The target is the hypervirulence associated protein TUDOR domain-containing protein of Dreissena polymorpha.

Target sequence: MTLWAAQARTAKFVGRQIRHKWIVDKETKKSKWYIGTVIDVVSGKDGDPQAVHEVLYKGEDNPYEVDGLQRDLDEGSLKFVDI

Starting nanobody binder, numbered sequentially along the chain: EVQLVESGGGLVQPGGSLRLSCTTSTSLFSFDILGWYRQAPGKQRELVASIDTDDSTEYADSMKGRFTISRDNARNTVFLEMNNLTTEDTAVYYCNAKVLILEGVYLLYWGQGTQVTVSS

This is the structural model for those sequences.
């Protein structure tokens, strides 16, 4: 598999577990990785650049509506949890 | 603990009307956006209608002119009036509330859903 082929694939997020990096303190630029599950797509099609997803993070009672999962994956601030 | 409870679903004939209600356990002013979504078997959940704190409303194109979202702030209740129903409106209808956390990110609250079935 070539690099361009890997970059051309549109990821399927729904049903997947992820590690997702968030900046939690703007003054110190401190960031934290959160484990979450992508439970649904709210707007657009799963994997589209403009898709909006629903993510339930570990330890949270309610999900969040989050855009930009594909961008975050491409930039390395989101990673799939394998097994 | 925020809770949303839907009611008013049921069986209705084509061309009929229903009014859905969603009662929240806290003030409606706690939320930035209130709305209704629906999901039919095998289909993606889709927006039906939403209303913000300024009473600005949005409707999915297929609901224009048939559905009306409104709210009663004194009773902590959001309504969906559905008219001229067709079999394609058969779905579970969910009340939704959103709190803006940061740009592009909302904390969501969902009800359990109420079934609407349009059949002769």
């Amino acid at each position: 598999m070539t690099l361009w082929a890997a970059q051309a694939r549109t990821a399927k997020f729904v049903g997947r577990q992820i590690r997702h990096k968030w900046i939690v303190d703007k003054e110190t630029k401190k960031s934290k990785w959160y484990i979450g599950t992508v439970i649904d797509v709210v707007s657009g099609k799963d994997g589209d650049p403009q898709a909006v997803h629903e993510v339930l993070y570990k330890g949270e009672d309610n999900p969040y509506e989050v855009d930009g999962l594909q961008r975050d994956l491409d930039e390395g601030s989101l990673k799939f949890v394998d097994i | 603990e925020v809770q949303l409870v839907e009611s008013g679903g049921g069986l209705v004939q084509p061309g009929g009307s229903l009014r859905l209600s969603c009662t929240t356990s806290t003030s409606l002013f706690s939320f930035d956006i209130l709305g209704w979504y629906r999901q039919a078997p095998g289909k993606q959940r889709e927006l039906v209608a939403s209303i913000d704190t300024d009473d600005s409303t949005e409707y999915a194109d297929s609901m224009k002119g048939r559905f009306t979202i409104s709210r009663d702030n004194a009773r902590n209740t959001v309504f969906l009036e559905m008219n001229n129903l067709t079999t394609e409106d058969t779905a579970v209808y969910y009340c939704n509330a959103k709190v803006l956390i940061l740009e592009g990110v909302y904390l969501l609250y969902w009800g359990q859903g109420t079934q609407v079935t349009v059949s002769s």

Every structure and outcome here is a computed prediction, and none has been measured in the laboratory.

## Design 1

If p.Asp54Gly is made in the binder, would you predict stronger or weaker binding?

Result: Much weaker, by prediction. Asp54 in CDR2 has no steady target contact, yet with glycine there the binder has no reliable placement. The contacts do not explain this. The starting binder remains the parent sequence, on which changes are made.

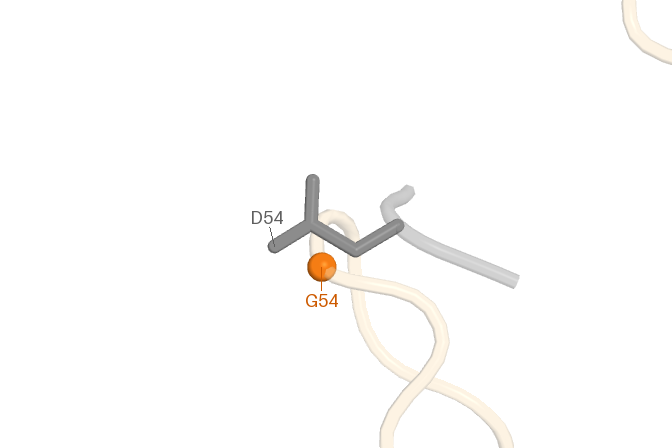
Close-up of p.Asp54Gly, with old side chains gray, new ones orange and target residues blue throughout, though none is near enough to appear here. The close-ups each come from a single predicted structure, whose polar contacts are dashed; a bond that most other predictions lack is treated as absent in the text.

## Design 2

Does p.Tyr109Leu favour predicted binding or disfavour it?

Result: Disfavours it, heavily. Tyr109 in CDR3 rests against target Asn62, whereas the leucine variant yields no convincing complex. A flat ring may suit that amide better than a branched side chain does.

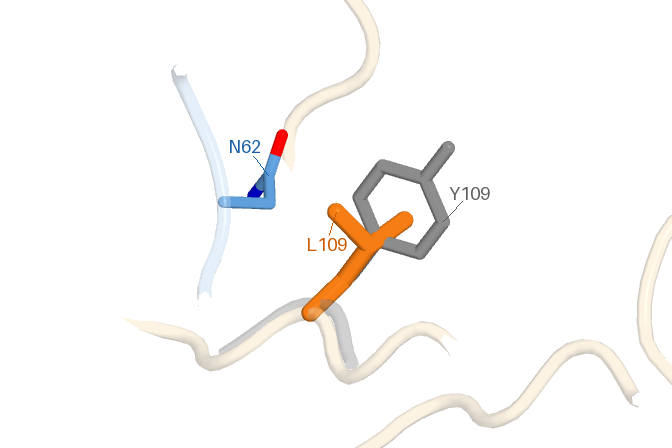
p.Tyr109Leu laid onto the parent's pose, beside target Asn62.

## Design 3

Does p.Tyr106Leu + p.Leu107Val help or hurt?

Result: Hurts badly, in the model. In the parent's CDR3, Tyr106 forms a backbone-to-backbone hydrogen bond with target Glu65, and Leu107 touches target Asn62 and Tyr64. The variant cannot be placed reliably, and this design alone cannot apportion the blame.

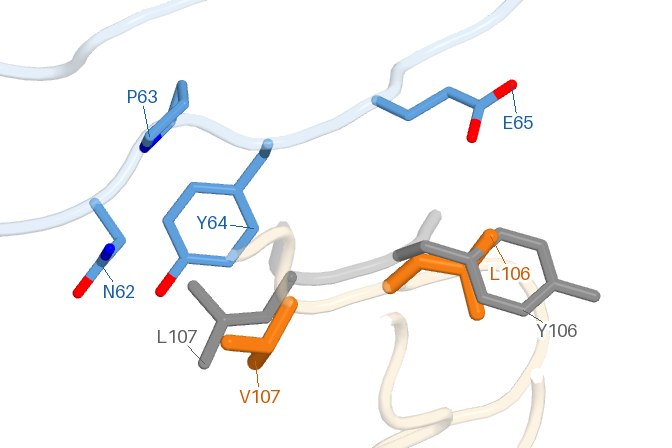
p.Tyr106Leu + p.Leu107Val overlaid on the parent's pose, with target Asn62, Pro63, Tyr64 and Glu65.

## Design 4

What would you expect if p.Lys98Ile were applied to the binder?

Result: Expect far weaker binding. Lys98 in CDR3 lies against target Glu65 and forms a salt bridge with it. Isoleucine offers that carboxylate no positive partner, which may be why no credible complex emerges.

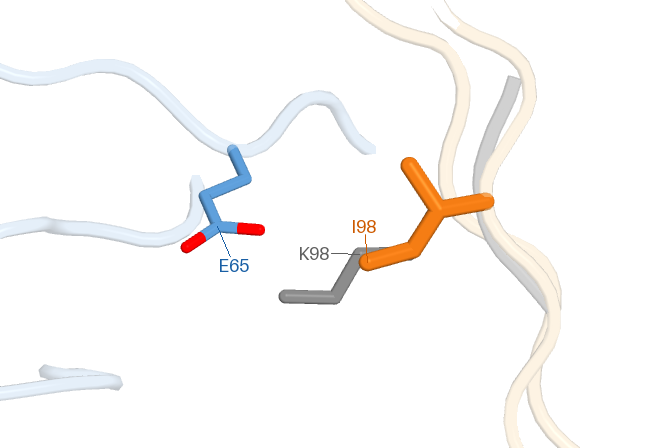
p.Lys98Ile superimposed on the parent's pose, with target Glu65.

## Design 5

Is there any predicted binding benefit from p.Val99Lys?

Result: Yes, a benefit is predicted. Neither valine nor lysine at this CDR3 position steadily touches the target, but binder Tyr106 now settles against target Glu65. The effect may be indirect, through the loop's shape. The change joins the parent sequence.

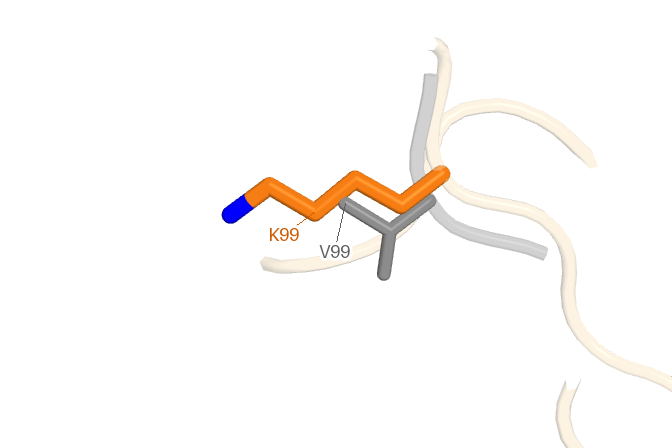
p.Val99Lys, with no target residue close enough to draw.

## Design 6

Consider p.Lys98His: is it worth making?

Result: Probably not; binding is predicted to fall sharply. The parent's salt bridge to target Glu65 gives way to a complex too uncertain to interpret. Histidine is shorter than lysine and mostly neutral, so it probably makes a poor partner for glutamate.

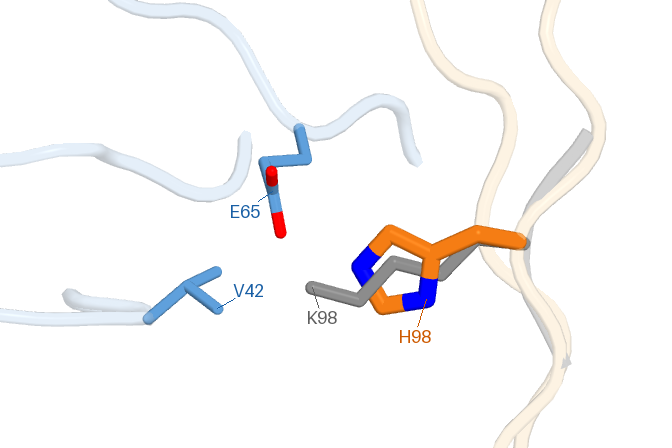
p.Lys98His laid onto the parent's pose, with target Val42 and Glu65.

## Design 7

With p.Leu102Arg, would you predict a stronger or weaker binder?

Result: Stronger, in the model. Like leucine, arginine at this CDR3 position leans on target Trp22, and binder Ile101 regains a contact with target Tyr64 seen in the starting complex. Arginine's long chain and flat, charged tip can both suit an aromatic ring, which may contribute. The change is carried forward.

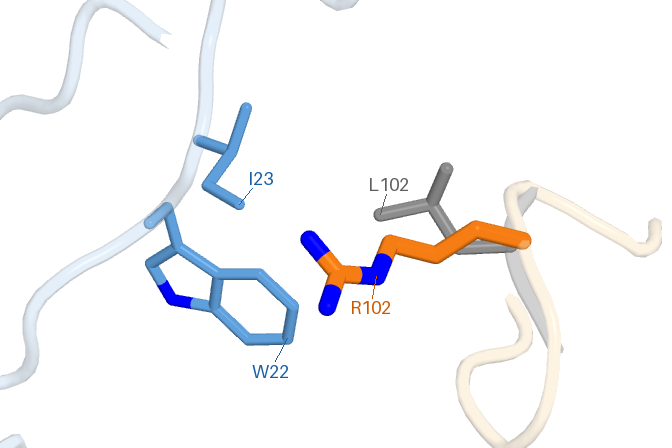
p.Leu102Arg beside target Trp22 and Ile23.

## Design 8

Does p.Val105Trp favour modelled binding or disfavour it?

Result: Disfavours it, by a wide margin. Val105 in CDR3 nestles among target Trp22, Tyr64 and Val66, while the tryptophan variant finds no dependable fit. Its double ring is probably too bulky for this hydrophobic patch.

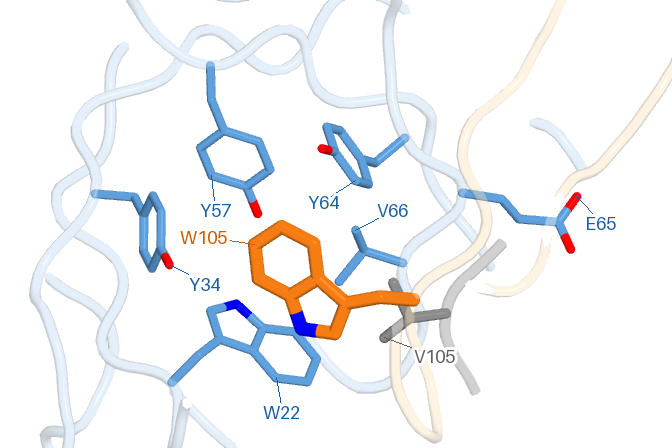
p.Val105Trp among target residues including Trp22, Tyr64 and Val66.

## Design 9

Does p.Val105Tyr + p.Leu108Asn help or hurt?

Result: Hurts greatly, by prediction. In the parent, Val105 meets the hydrophobic patch, while Leu108, also in CDR3, lies across target Glu54, Pro63, Tyr64 and Glu65, its backbone hydrogen-bonded to Asn62 and Pro63. The variant has no trustworthy bound arrangement. Added bulk at 105, polarity at 108, or both could be responsible.

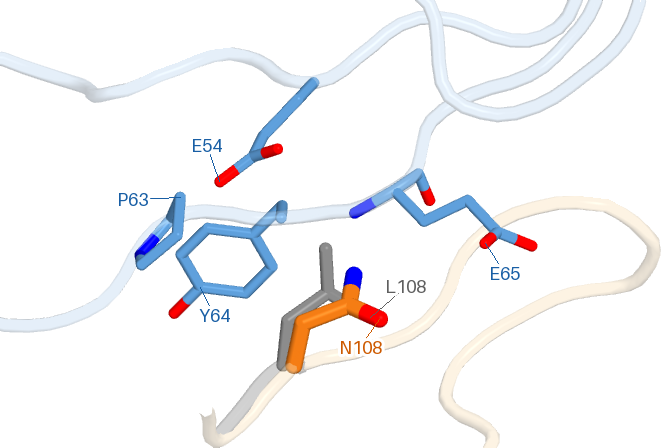
p.Leu108Asn overlaid on the parent's pose, with target Glu54, Pro63, Tyr64 and Glu65.

## Design 10

What would you expect from p.Leu107Pro?

Result: Expect much weaker binding. Leucine contacts target Asn62 and Tyr64, but with proline the binder's placement becomes uncertain. Proline restricts the backbone and may distort a stretch where both neighbours hydrogen-bond to the target.

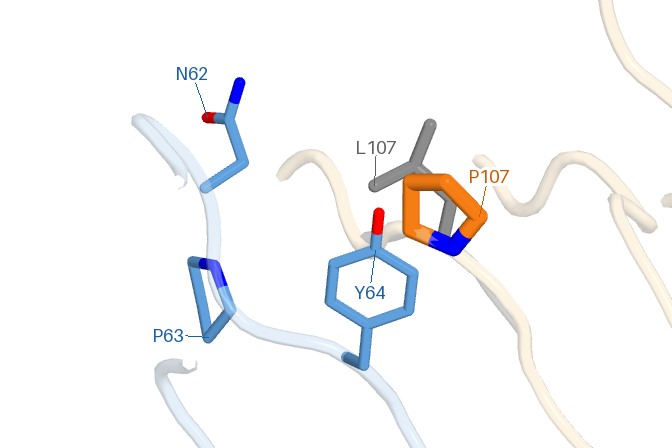
p.Leu107Pro with target Asn62, Pro63 and Tyr64.

## Design 11

Does p.Leu107Phe bring any predicted binding benefit?

Result: None; it is a large predicted liability. Phenylalanine is hydrophobic, like the leucine that meets target Asn62 and Tyr64, yet it gives no reliable complex. Shape seems to matter here as well as hydrophobicity.

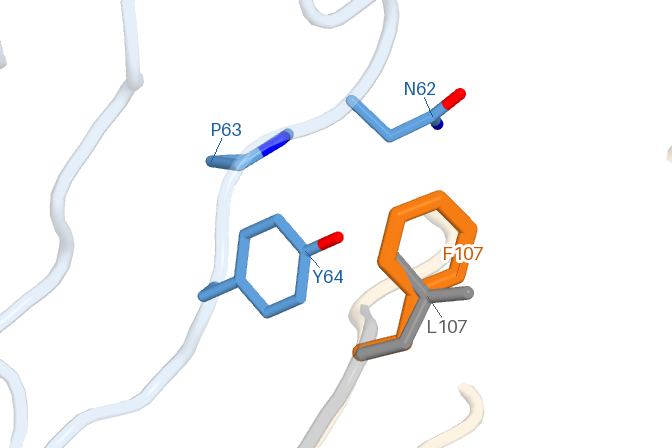
p.Leu107Phe beside target Asn62, Pro63 and Tyr64.

## Design 12

Is p.Thr53Pro worth making?

Result: Probably, yes; a gain in binding is predicted. Neither residue at this CDR2 position keeps contact with the target, so the contacts offer no explanation. Proline might stiffen the loop in a useful shape. It enters the parent sequence.

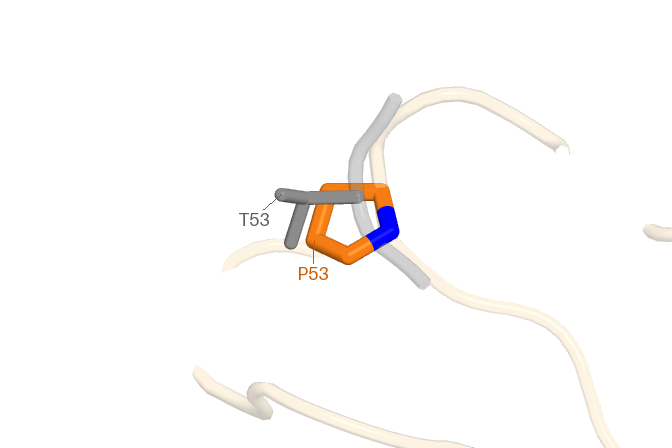
p.Thr53Pro, with no target residue near enough to show.

## Design 13

If p.Tyr106Phe is made, would you expect a stronger or weaker binder?

Result: Weaker, by prediction. Phenylalanine keeps both the backbone hydrogen bond and the packing with target Glu65. The missing hydroxyl appears to matter, though these contacts do not reveal why.

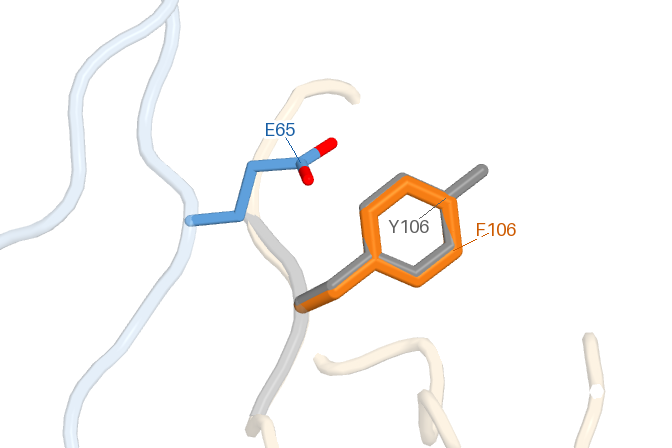
p.Tyr106Phe next to target Glu65.

## Design 14

Does p.Lys98His + p.Ile101Leu favour predicted binding or disfavour it?

Result: Disfavours it, strongly. The parent pairs Lys98 with target Glu65 and sets Ile101 against target Tyr64; the variant cannot be positioned with confidence. Histidine alone is very damaging in design 6, so the leucine's own effect remains unknown.

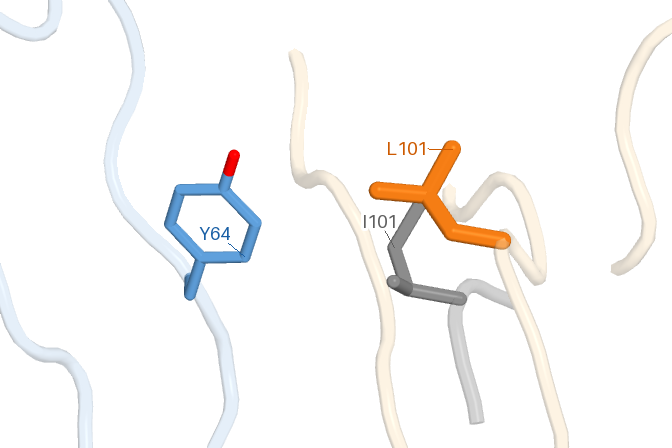
p.Ile101Leu laid onto the parent's pose, with target Tyr64.

## Design 15

Does p.Lys98Leu help or hurt?

Result: Hurts severely, in the model. Leucine can mimic some of lysine's hydrocarbon stem but not its salt bridge to target Glu65, and no convincing complex appears. Packing alone is probably insufficient.

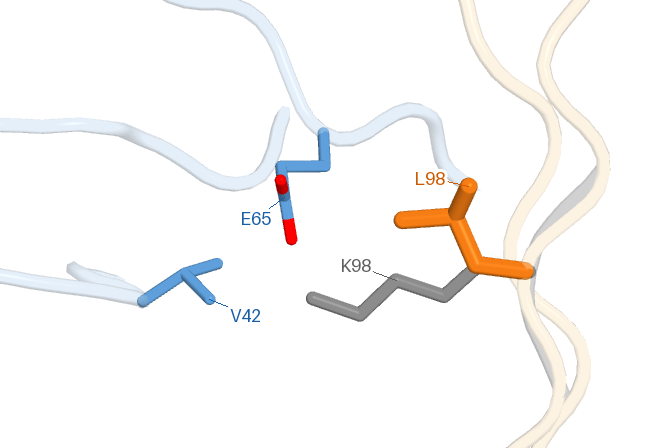
p.Lys98Leu superimposed on the parent's pose, with target Val42 and Glu65.

## Design 16

What would you expect if the binder carried p.Leu107Tyr?

Result: Expect weaker binding. Tyrosine retains leucine's contacts with target Asn62 and Tyr64 and adds hydrogen bonds to Asn62, including its backbone. However, binder Val105 loses target Tyr64, and binder Tyr109 loses target Asn62. Accommodating the ring may cost more than the new bonds repay.

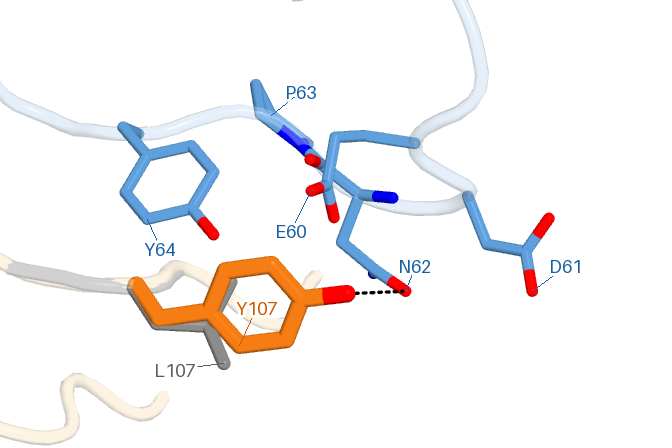
p.Leu107Tyr with the target stretch from Glu60 to Tyr64.

## Design 17

Is any binding benefit expected from p.Lys98Asn?

Result: None; the predicted loss is large. Asparagine is polar, but short and uncharged, and the variant has no dependable placement. Target Glu65 apparently needs lysine's charge, its reach, or both.

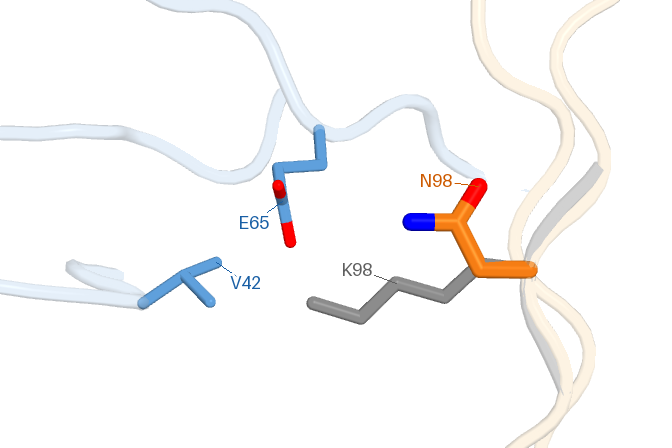
p.Lys98Asn overlaid on the parent's pose, with target Val42 and Glu65.

## Design 18

Now take p.Leu107Val on its own: is it worth it?

Result: Probably not; binding is predicted to fall. Valine still touches target Tyr64 but loses Asn62, plausibly because it is shorter than leucine.

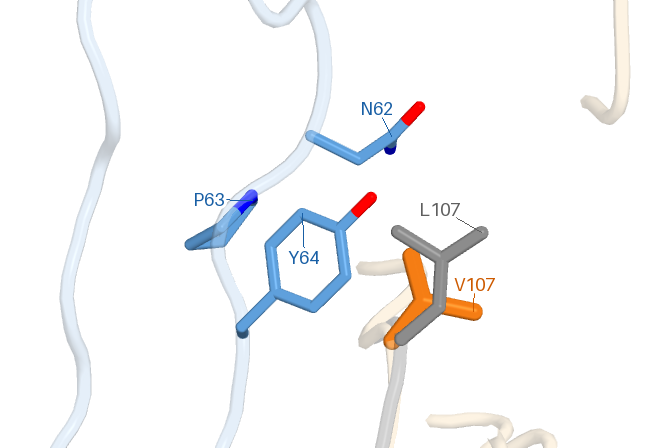
p.Leu107Val with target Asn62, Pro63 and Tyr64.

## Design 19

With p.Ser30Ala + p.Ser56Arg, would you predict a stronger or weaker binder?

Result: Stronger, as computed. Position 30 in CDR1 and position 56 in CDR2 lack steady target contacts before and after, but the binder's framework Tyr37 gains a contact with target Val42. The effect seems indirect, and neither change can be credited separately. Both are kept.

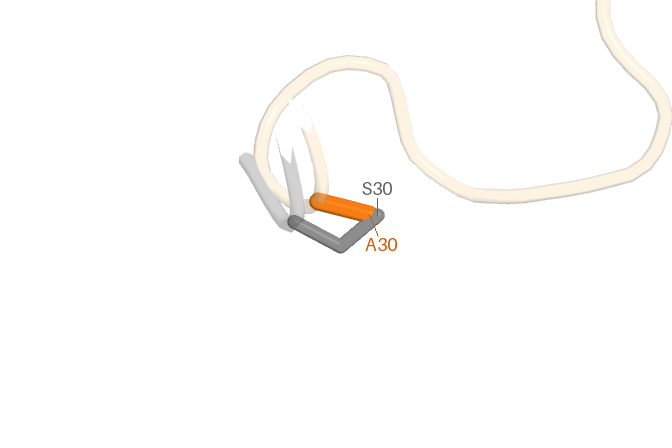
p.Ser30Ala, with no target residue close enough to appear.

## What the target wants

Design 19 is the best overall, predicted to bind far better than the starting nanobody. It carries p.Ser30Ala + p.Thr53Pro + p.Ser56Arg + p.Val99Lys + p.Leu102Arg.

Final sequence: EVQLVESGGGLVQPGGSLRLSCTTSTSLFAFDILGWYRQAPGKQRELVASIDPDDRTEYADSMKGRFTISRDNARNTVFLEMNNLTTEDTAVYYCNAKKLIREGVYLLYWGQGTQVTVSS

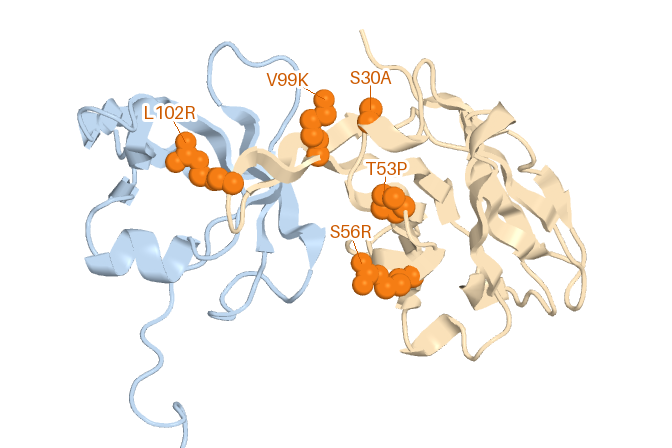
The whole final complex, with the target pale blue, the binder pale orange and side chains that differ from the start as orange spheres.

CDR3 carries most of the modelled interface. Binder Gly104, Tyr106 and Leu108 pair backbone to backbone with target Asp67, Glu65 and Pro63, respectively. The framework contributes too, although no design varies it: Arg45 forms salt bridges with target Asp40 and Glu54, Trp110 hydrogen-bonds to target Glu54, and Tyr37 and Gln44 touch target Val42 and Val41, respectively.

The predictions favour a long, positive lysine at binder position 98, facing target Glu65, and arginine at 102, which in the final complex lies on target Trp22 and hydrogen-bonds to the backbone of Ile23. They favour keeping the aliphatic side chains around target Tyr64, especially a small valine at 105 and leucine at 107; Ile101 and Leu108 sit there too but are never changed alone. Tyrosine is preferred at 106 and 109.

They argue against removing the charge at 98, adding bulk at 105, or placing an aromatic ring, proline or valine at 107. Most retained changes lie outside the direct contacts, so such positions are worth exploring, though the large predicted loss with p.Asp54Gly shows that they are not always free to vary.